# Interface mutations in a nanobody designed against a phage tail terminator

Target, a tail terminator from unclassified Caudoviricetes: MATNWAQAAQELSKLIEDNTKYEADVQPSNLNIPGFWVTPVSRDFDTLDGESSLVTFEVFGVVSPAPGVMDVLTELSDMQDALRELGDTLPQLHGIAQFAEIYQVALDSKNPDGLPGIKTTITLEVD

Starting nanobody: EVQLVESGGGVVQPGGSLRLSCVASRIIFSLNTMAWYRQTPGNQRDWLATINPVSRTWYADSVKGRFTVSRDNAKNTVYLQMNSLRPEDTALYYCRDGPTKYWGQGTLVTVSS

A model of the two together, with the target as the first chain:
Amino acid sequence: MATNWAQAAQELSKLIEDNTKYEADVQPSNLNIPGFWVTPVSRDFDTLDGESSLVTFEVFGVVSPAPGVMDVLTELSDMQDALRELGDTLPQLHGIAQFAEIYQVALDSKNPDGLPGIKTTITLEVD
Amino acid sequence: EVQLVESGGGVVQPGGSLRLSCVASRIIFSLNTMAWYRQTPGNQRDWLATINPVSRTWYADSVKGRFTVSRDNAKNTVYLQMNSLRPEDTALYYCRDGPTKYWGQGTLVTVSS
């Protein structure tokens, strides 16, 4: 049975939610802040067993700006650490690339200027 | 449809204790990470505690050591034991099902003399 794009994104969201204190969702309107917005980017079917594929996601950790700059930076750091720990413990996750870049993430117009965030690239092996 | 029903709220004096319950239906409760939040008027909901399917827990610094989240999968119930309550803990308390993103209706806790 081939995992479709939506199923892969739901699988990553559940892995994040079960192994960190944070929620994750593909639907930005459902996401509690702070939380992870999971967006699929690409899929590679050229795997060694020919039965699985690698799905690469951009995962945006998003926080509220309301507590102030130092609290924002602290929460973004905690979110980055949570994903690094996830990658260290779950063998189905291949490669976690994080950039120390503060990002303004526009989820759905609740905050027209966007929300502070950090982008992480995560690759998940799916069947 | 998913239903989350909180209960156990009430009025208690400072220093007192309350145990909140959240009964879930129409989900596979034993597979779901559950959380507790609270809200005061005019503010966003504050995360308090999370418990995953194997009872690993996480707590907000503001409640660590005073609140304990637990679950009983046979009863489809998540609990929040609240000890050493302070007036600042007065709020509407919500249960949240992580996978479905549903909220309960809330149960009111008032800490006052």
């Amino acid at each position: 049975m081939a995992t479709n794009w939506a199923q892969a994104a739901q699988e990553l969201s559940k892995l994040i939610e079960d192994n960190t204190k944070y929620e994750a969702d593909v639907q930005p309107s459902n996401l509690n802040i702070p939380g992870f917005w999971v967006t699929p980017v690409s899929r590679d079917f050229d795997t060694l067993d020919g039965e699985s594929s690698l799905v690469t996601f951009e995962v945006f950790g998003v926080v509220s700006p309301a507590p102030g700059v130092m609290d924002v930076l602290t929460e973004l750091s905690d979110m980055q650490d949570a994903l690094r720990e996830l990658g260290d413990t779950l063998p189905q996750l291949h490669g976690i690339a994080q950039f120390a870049e503060i990002y303004q993430v526009a989820l759905d117009s609740k905050n027209p200027d966007g929300l502070p965030g950090i982008k992480t690239t995560i690759t998940l092996e799916v069947d | 449809e998913v239903q989350l029903v909180e209960s156990g709220g009430g009025v208690v004096q400072p220093g007192g204790s309350l145990r909140l319950s959240c009964v879930a239906s129409r989900i596979i409760f034993s597979l779901n990470t559950m959380a507790w939040y609270r809200q005061t008027p005019g503010n966003q909901r504050d995360w308090l505690a999370t418990i995953n399917p194997v009872s690993r827990t996480w707590y907000a610094d503001s409640v660590k050591g005073r609140f304990t989240v637990s679950r009983d999968n046979a009863k489809n119930t998540v609990y929040l034991q609240m000890n050493s309550l302070r007036p600042e803990d007065t709020a509407l308390y919500y249960c949240r099902d992580g996978p479905t993103k549903y909220w309960g209706q809330g149960t009111l806790v008032t800490v006052s003399s």

The site centres on a target helix bearing Lys14, Glu17, Asp18 and Asn19, and the following loop from Thr20 to Asp25. The target's Asn32 and Glu85 also contribute to this largely acidic surface. All structures and binding outcomes described here come from computation rather than experiment.

Residues are numbered sequentially along each chain, not by an antibody scheme. Each mutant is made from, and compared with, the best design so far, called the working design.

## The Asp18 patch and the salt bridges

T33K/P53D changes two binder residues at the target's Asp18: Thr33 in CDR1, which hydrogen-bonds to it, and Pro53 in CDR2, which rests against it. Grafting the pair onto the working design greatly loosens its predicted grip. No reliable pose emerges. Asp53 could repel Asp18, and lysine may be too long to replace the threonine's bond, but the effects cannot be separated.

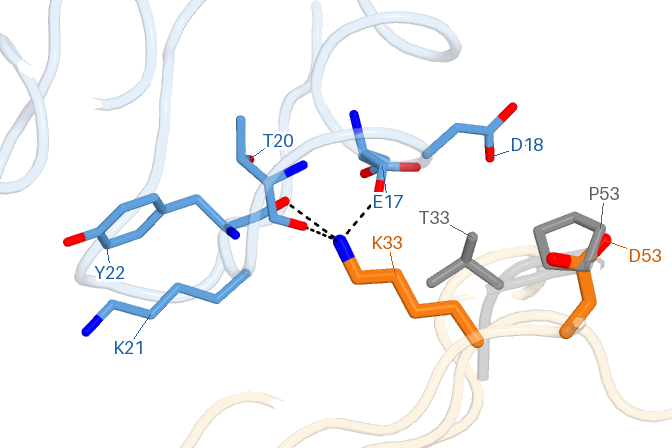
T33K/P53D, with old side chains in gray, new ones in orange, and target Glu17, Asp18, Thr20, Lys21 and Tyr22 in blue. In every panel, a dashed line is a polar contact in that particular model; the description keeps to bonds found in a majority of the models.

N52R replaces a CDR2 asparagine that lies against the target's Asp18 and hydrogen-bonds to its backbone. The predicted result is a large setback, and the binder's placement becomes uncertain. Although arginine complements the site's charge, it probably cannot reproduce the close backbone contact of a short amide.

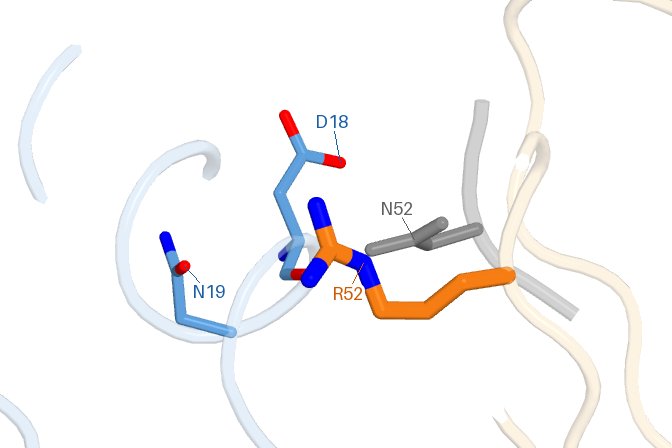
N52R beside target Asp18 and Asn19.

R56T/K101G removes two positive charges from the binder. Arg56 in CDR2 pairs with the target's Glu85, while Lys101 in CDR3 forms salt bridges with Glu17, Glu23 and Asp25 and hydrogen-bonds to the Ala24 backbone. This mutant is expected to bind far less tightly, and it has no dependable pose. Lost charge complementarity is a likely cause, though each mutation's share is unknown.

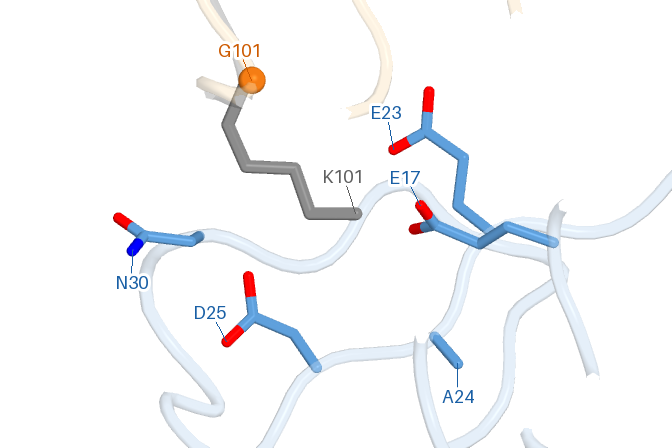
K101G, overlaid on the earlier pose, with target Glu17, Glu23, Ala24 and Asp25.

T33V/R96K alters the binder's hydrogen-bond partner for the target's Asp18 and a CDR3 arginine salt-bridged to the target's Glu23. Introducing both sharply weakens the modelled hold, leaving the new contacts unresolved. Even conservative changes may remove essential chemistry: valine has threonine's shape without its hydroxyl, and lysine has arginine's charge without its flat guanidinium group.

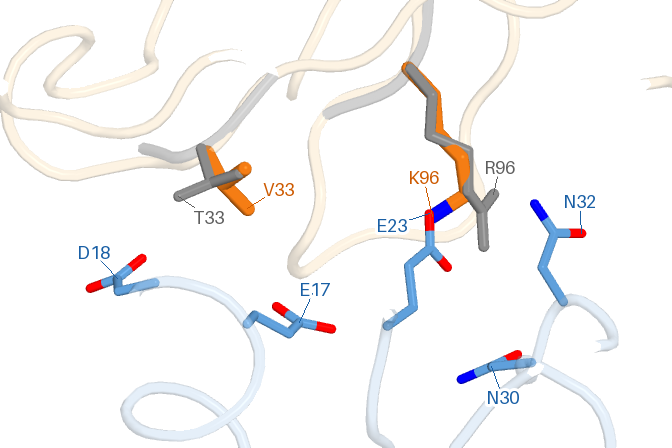
T33V/R96K, overlaid on the earlier pose, with target Glu17, Asp18, Glu23 and Asn32.

## CDR1 along the target helix

L31E changes a CDR1 residue that makes a backbone hydrogen bond with the target's Lys14. The computed outcome is a large improvement, and Glu31 enters the working design. The same bond persists and no new contact appears, so the contacts do not explain the gain. Glutamate may benefit from longer-range attraction to Lys14, or suit an exposed position better than leucine.

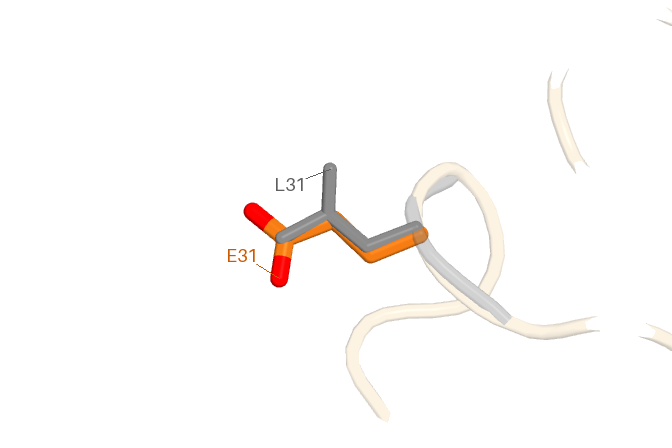
L31E, with no target residue near enough to be drawn.

T33W/P53L puts larger hydrophobic side chains in place of the binder threonine and proline that meet the target's Asp18. The mutant is predicted to bind far less tightly than the working design. It cannot be placed reliably, plausibly because a carboxylate loses its hydroxyl partner and faces nonpolar bulk instead. Losing proline may also relax CDR2.

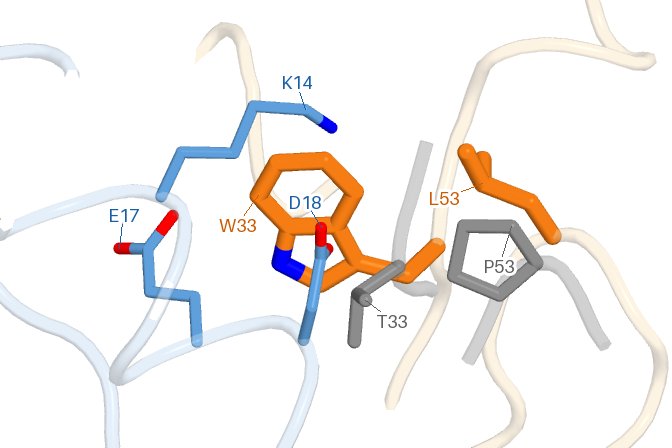
T33W/P53L near target Lys14, Glu17 and Asp18.

## CDR3 and CDR2 where the helix meets the loop

G98F adds an aromatic ring at a CDR3 glycine that only grazes the target's Glu17 and Glu23. Placing it in the working design greatly loosens the predicted grip. No trustworthy pose is available to show why. With the surrounding binder sequence as it stands, CDR3 may be unable to present the ring favorably.

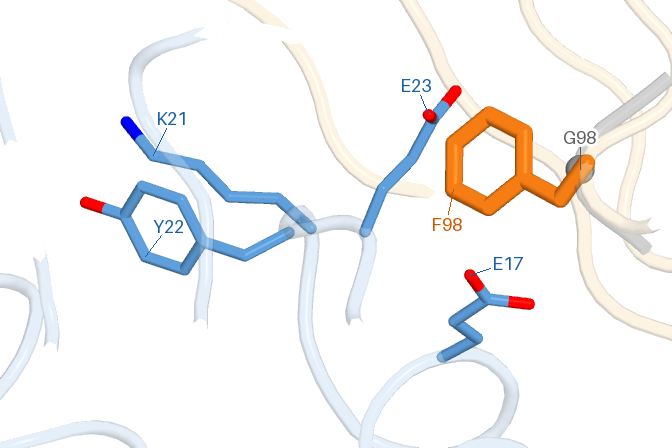
G98F, overlaid on the earlier pose, with target Glu17, Lys21, Tyr22 and Glu23.

T33L/W58Y changes the binder threonine bonded to the target's Asp18 and a CDR2 tryptophan lying across the target's Asn19, Thr20 and Lys21. The prediction is a severe setback, with no settled binding geometry. Leucine cannot supply a side-chain hydrogen bond and tyrosine covers less surface than tryptophan, so either could be responsible.

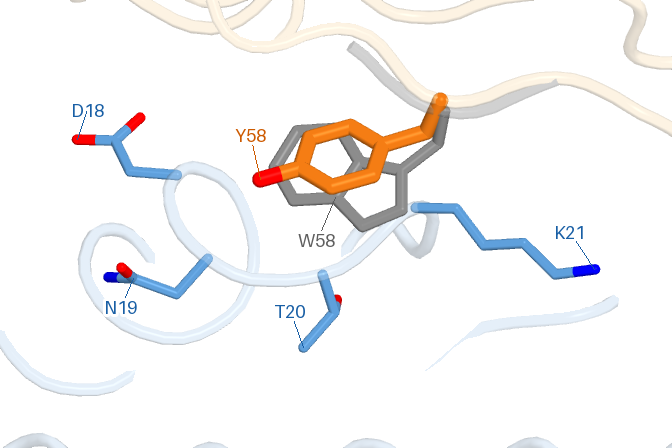
W58Y, overlaid on the earlier pose, with target Asn19, Thr20 and Lys21.

G98L/K101L replaces the binder's lightly engaged Gly98 together with Lys101, which bridges the target's Glu17, Glu23 and Asp25 and in this working design also touches Asn30. Much weaker binding is expected, and the new contacts are undefined. A hydrocarbon at position 101 would leave the clustered carboxylates without their counter-charge, although Leu98 may contribute too.

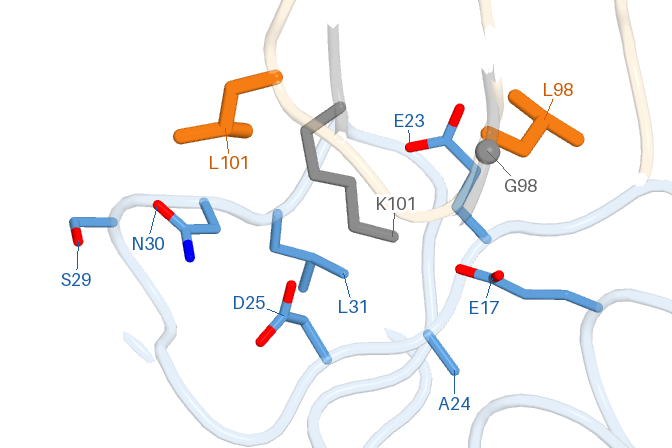
G98L/K101L, overlaid on the earlier pose, with target Glu17, Glu23, Asp25 and Asn30.

N52W/P99D exchanges the binder asparagine at the target's Asp18 backbone and a CDR3 proline that brushes the target's Glu17. Together they greatly weaken the modelled grip, and no convincing complex results. Tryptophan may fit poorly in the asparagine's place, while Asp99 would bring negative charge toward Glu17 and remove a backbone restraint.

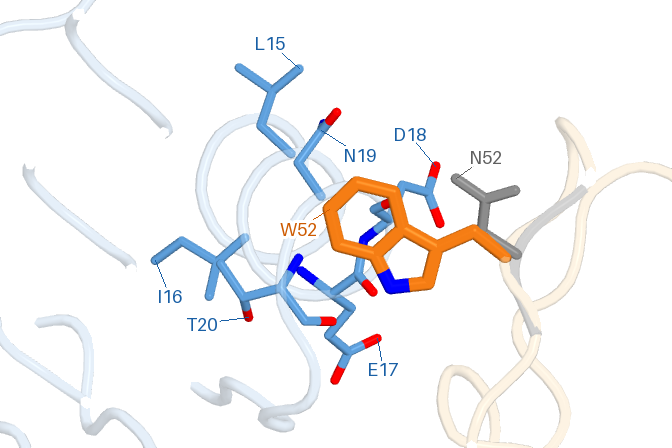
N52W, overlaid on the earlier pose, with the target stretch from Leu15 to Thr20.

P53L/R96Y alters the binder's Pro53, against the target's Asp18, and Arg96, which pairs with the target's Glu23 and touches its Asn32. This amounts to a large predicted setback, with the pose left in doubt. Tyrosine cannot keep the salt bridge and leucine may reshape CDR2, but neither mutation is tested alone.

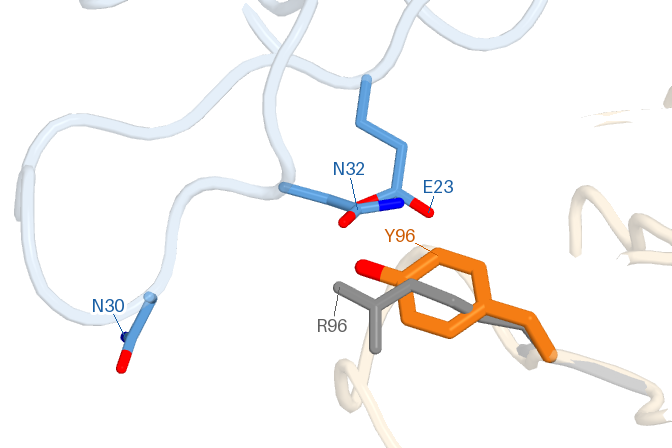
R96Y, overlaid on the earlier pose, with target Glu23, Asn30 and Asn32.

T50D/P53G changes two CDR2 residues: Thr50, in marginal contact with the target's Lys21, and Pro53, beside its Asp18. The mutant is computed to bind far less tightly. Without a reliable pose, there is no evidence that Asp50 pairs with Lys21. Partly burying a new charge could be costly, as could trading rigid proline for flexible glycine.

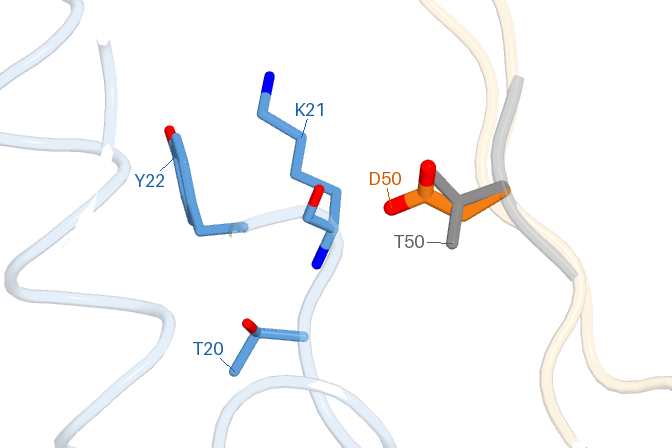
T50D, overlaid on the earlier pose, with target Thr20, Lys21 and Tyr22.

N52S shortens the binder side chain that reaches the backbone of the target's Asp18. Grafting it onto the working design loosens the predicted grip. Ser52 loses the hydrogen bond and scarcely meets Asp18, while the binder's Thr33 gains a bond to the target's Glu17 backbone that apparently does not compensate. Since arginine alone costs still more, position 52 seems to need asparagine's particular reach as well as its polarity.

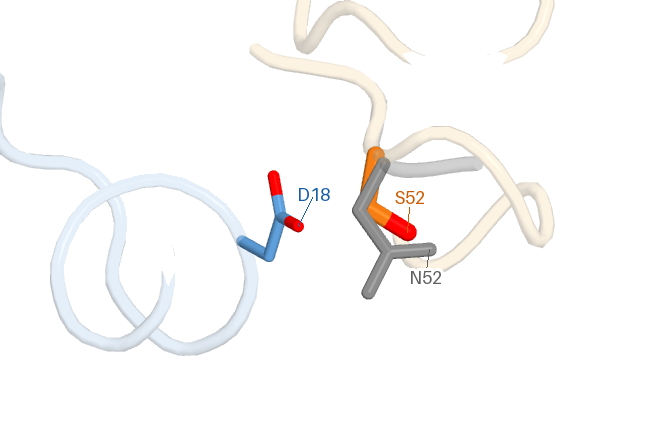
N52S beside target Asp18.

## CDR3 around Glu17 and Glu23

G98L/K101N replaces the binder glycine at the edge of the target's Glu17 and Glu23, and the lysine that pairs with those residues and Asp25. The modelled outcome is a major setback, with no well-defined pose. Asparagine is polar but short and neutral, so it probably cannot stand in for lysine; the effect of Leu98 remains entangled with it.

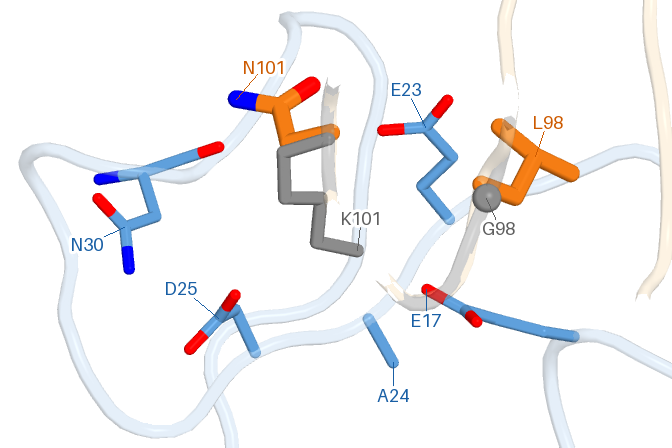
G98L/K101N, overlaid on the earlier pose, with target Glu17, Glu23, Ala24 and Asp25.

G98V/K101Q places a branched side chain and a longer amide at the same binder positions, facing the same acidic cluster. Predicted binding is far weaker than for the working design, and contacts cannot be assigned. Every mutant lacking Lys101 fares badly, which suggests that its charge matters, although each also carries a second mutation.

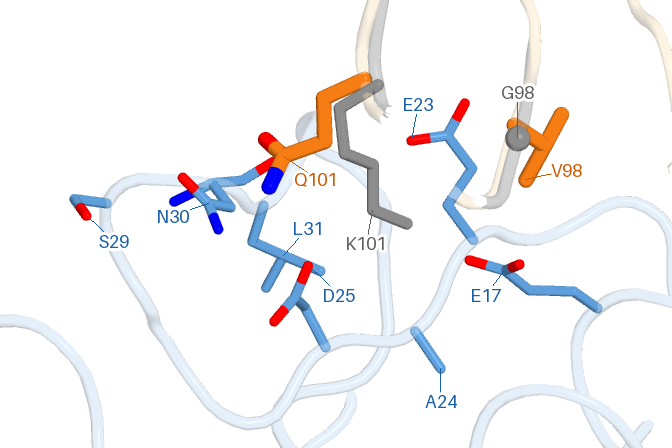
G98V/K101Q, overlaid on the earlier pose, with target Glu17, Glu23, Asp25 and Asn30.

N32H/G98A changes the binder's own Asn32, a CDR1 residue with no persistent target contact, and Gly98, which skims the target's Glu17 and Glu23. Adding the pair improves the predicted grip, and both are carried forward. Ala98 now sits against Glu23, while His32 has no regular partner on the target. The added methyl group may fill a small gap, but an indirect contribution from His32 is also possible.

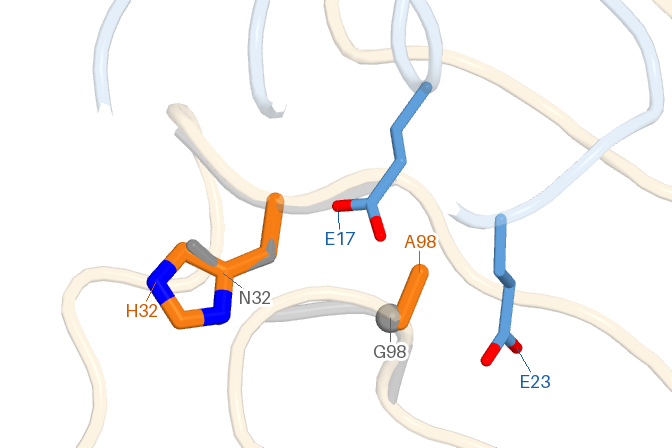
N32H/G98A with target Glu17 and Glu23.

I28P/A98F replaces the binder's Ile28, in CDR1 and without lasting target contact, and the alanine resting on the target's Glu23. The computed result is an improvement, and both mutations are kept. Pro28 makes no steady contact either, but Phe98 spreads across the target's Glu17, Lys21, Tyr22 and Glu23. Elsewhere in the binder, Thr33 gains a hydrogen bond to the Glu17 backbone, Thr50 meets Lys21 and bonds to its backbone, and Lys101 loses its salt bridge with Glu23.

Broader packing plausibly outweighs that loss. Yet the earlier G98F mutant carries the same ring and is predicted to bind poorly. It differs only in lacking Pro28 and His32, so one or both may shape the binder's loops in a way that accommodates phenylalanine.

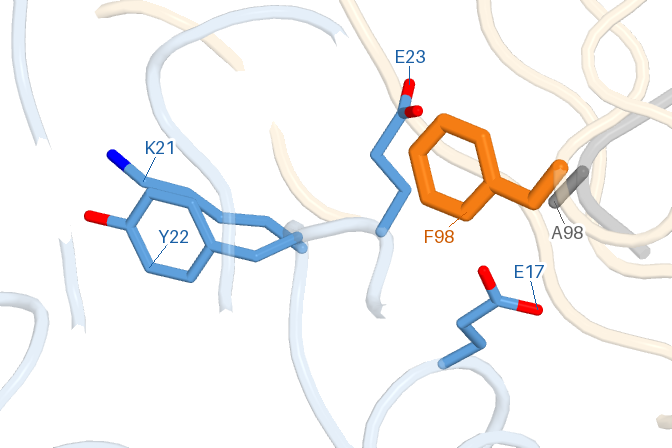
A98F with target Glu17, Lys21, Tyr22 and Glu23.

## The interface as a whole

The best design overall carries I28P/L31E/N32H/G98F. Its interface is modelled with confidence, and it is predicted to bind far better than the starting nanobody.

Final sequence: EVQLVESGGGVVQPGGSLRLSCVASRIPFSEHTMAWYRQTPGNQRDWLATINPVSRTWYADSVKGRFTVSRDNAKNTVYLQMNSLRPEDTALYYCRDFPTKYWGQGTLVTVSS

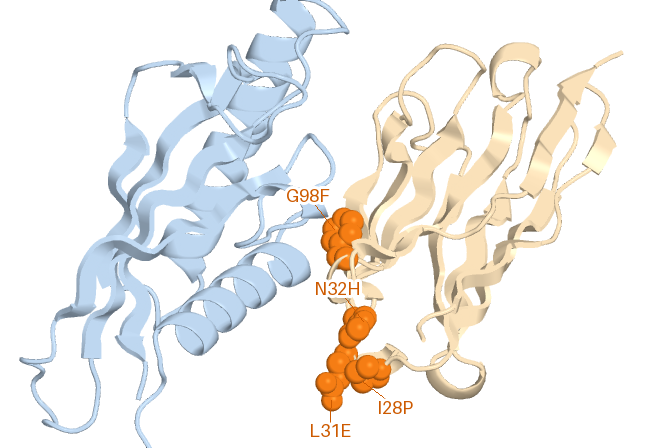
The final complex, with the target in pale blue, the binder in pale orange and side chains that differ from the start as orange spheres.

The predictions favor a binder that meets this target's acids with well-placed positive charges: Lys101 for Glu17 and Asp25, Arg96 for Glu23, and Arg56 for Glu85. Around the target's Asp18 they favor compact residues, with Thr33 and Asn52 supplying hydrogen bonds and Pro53 supplying packing. Of these binder positions only 52 is tested alone; the case for the others rests on contacts and paired mutations.

The target loop around Lys21 appears to suit broad aromatic side chains, here the binder's Trp47, Trp58 and Phe98, along with Thr50 bonded to the loop's backbone. Unmutated framework residues extend the interface, with Tyr37 and Trp103 meeting the target's Asn32 and Gln44 its Ser64. In CDR1, the predictions prefer glutamate to leucine at position 31, and they support Phe98 only in the design that also has Pro28 and His32.

They disfavor neutralizing the binder's salt-bridging residues, removing the Thr33 hydroxyl, lengthening or shortening Asn52, and placing a bulky residue at position 98 without the accompanying CDR1 changes.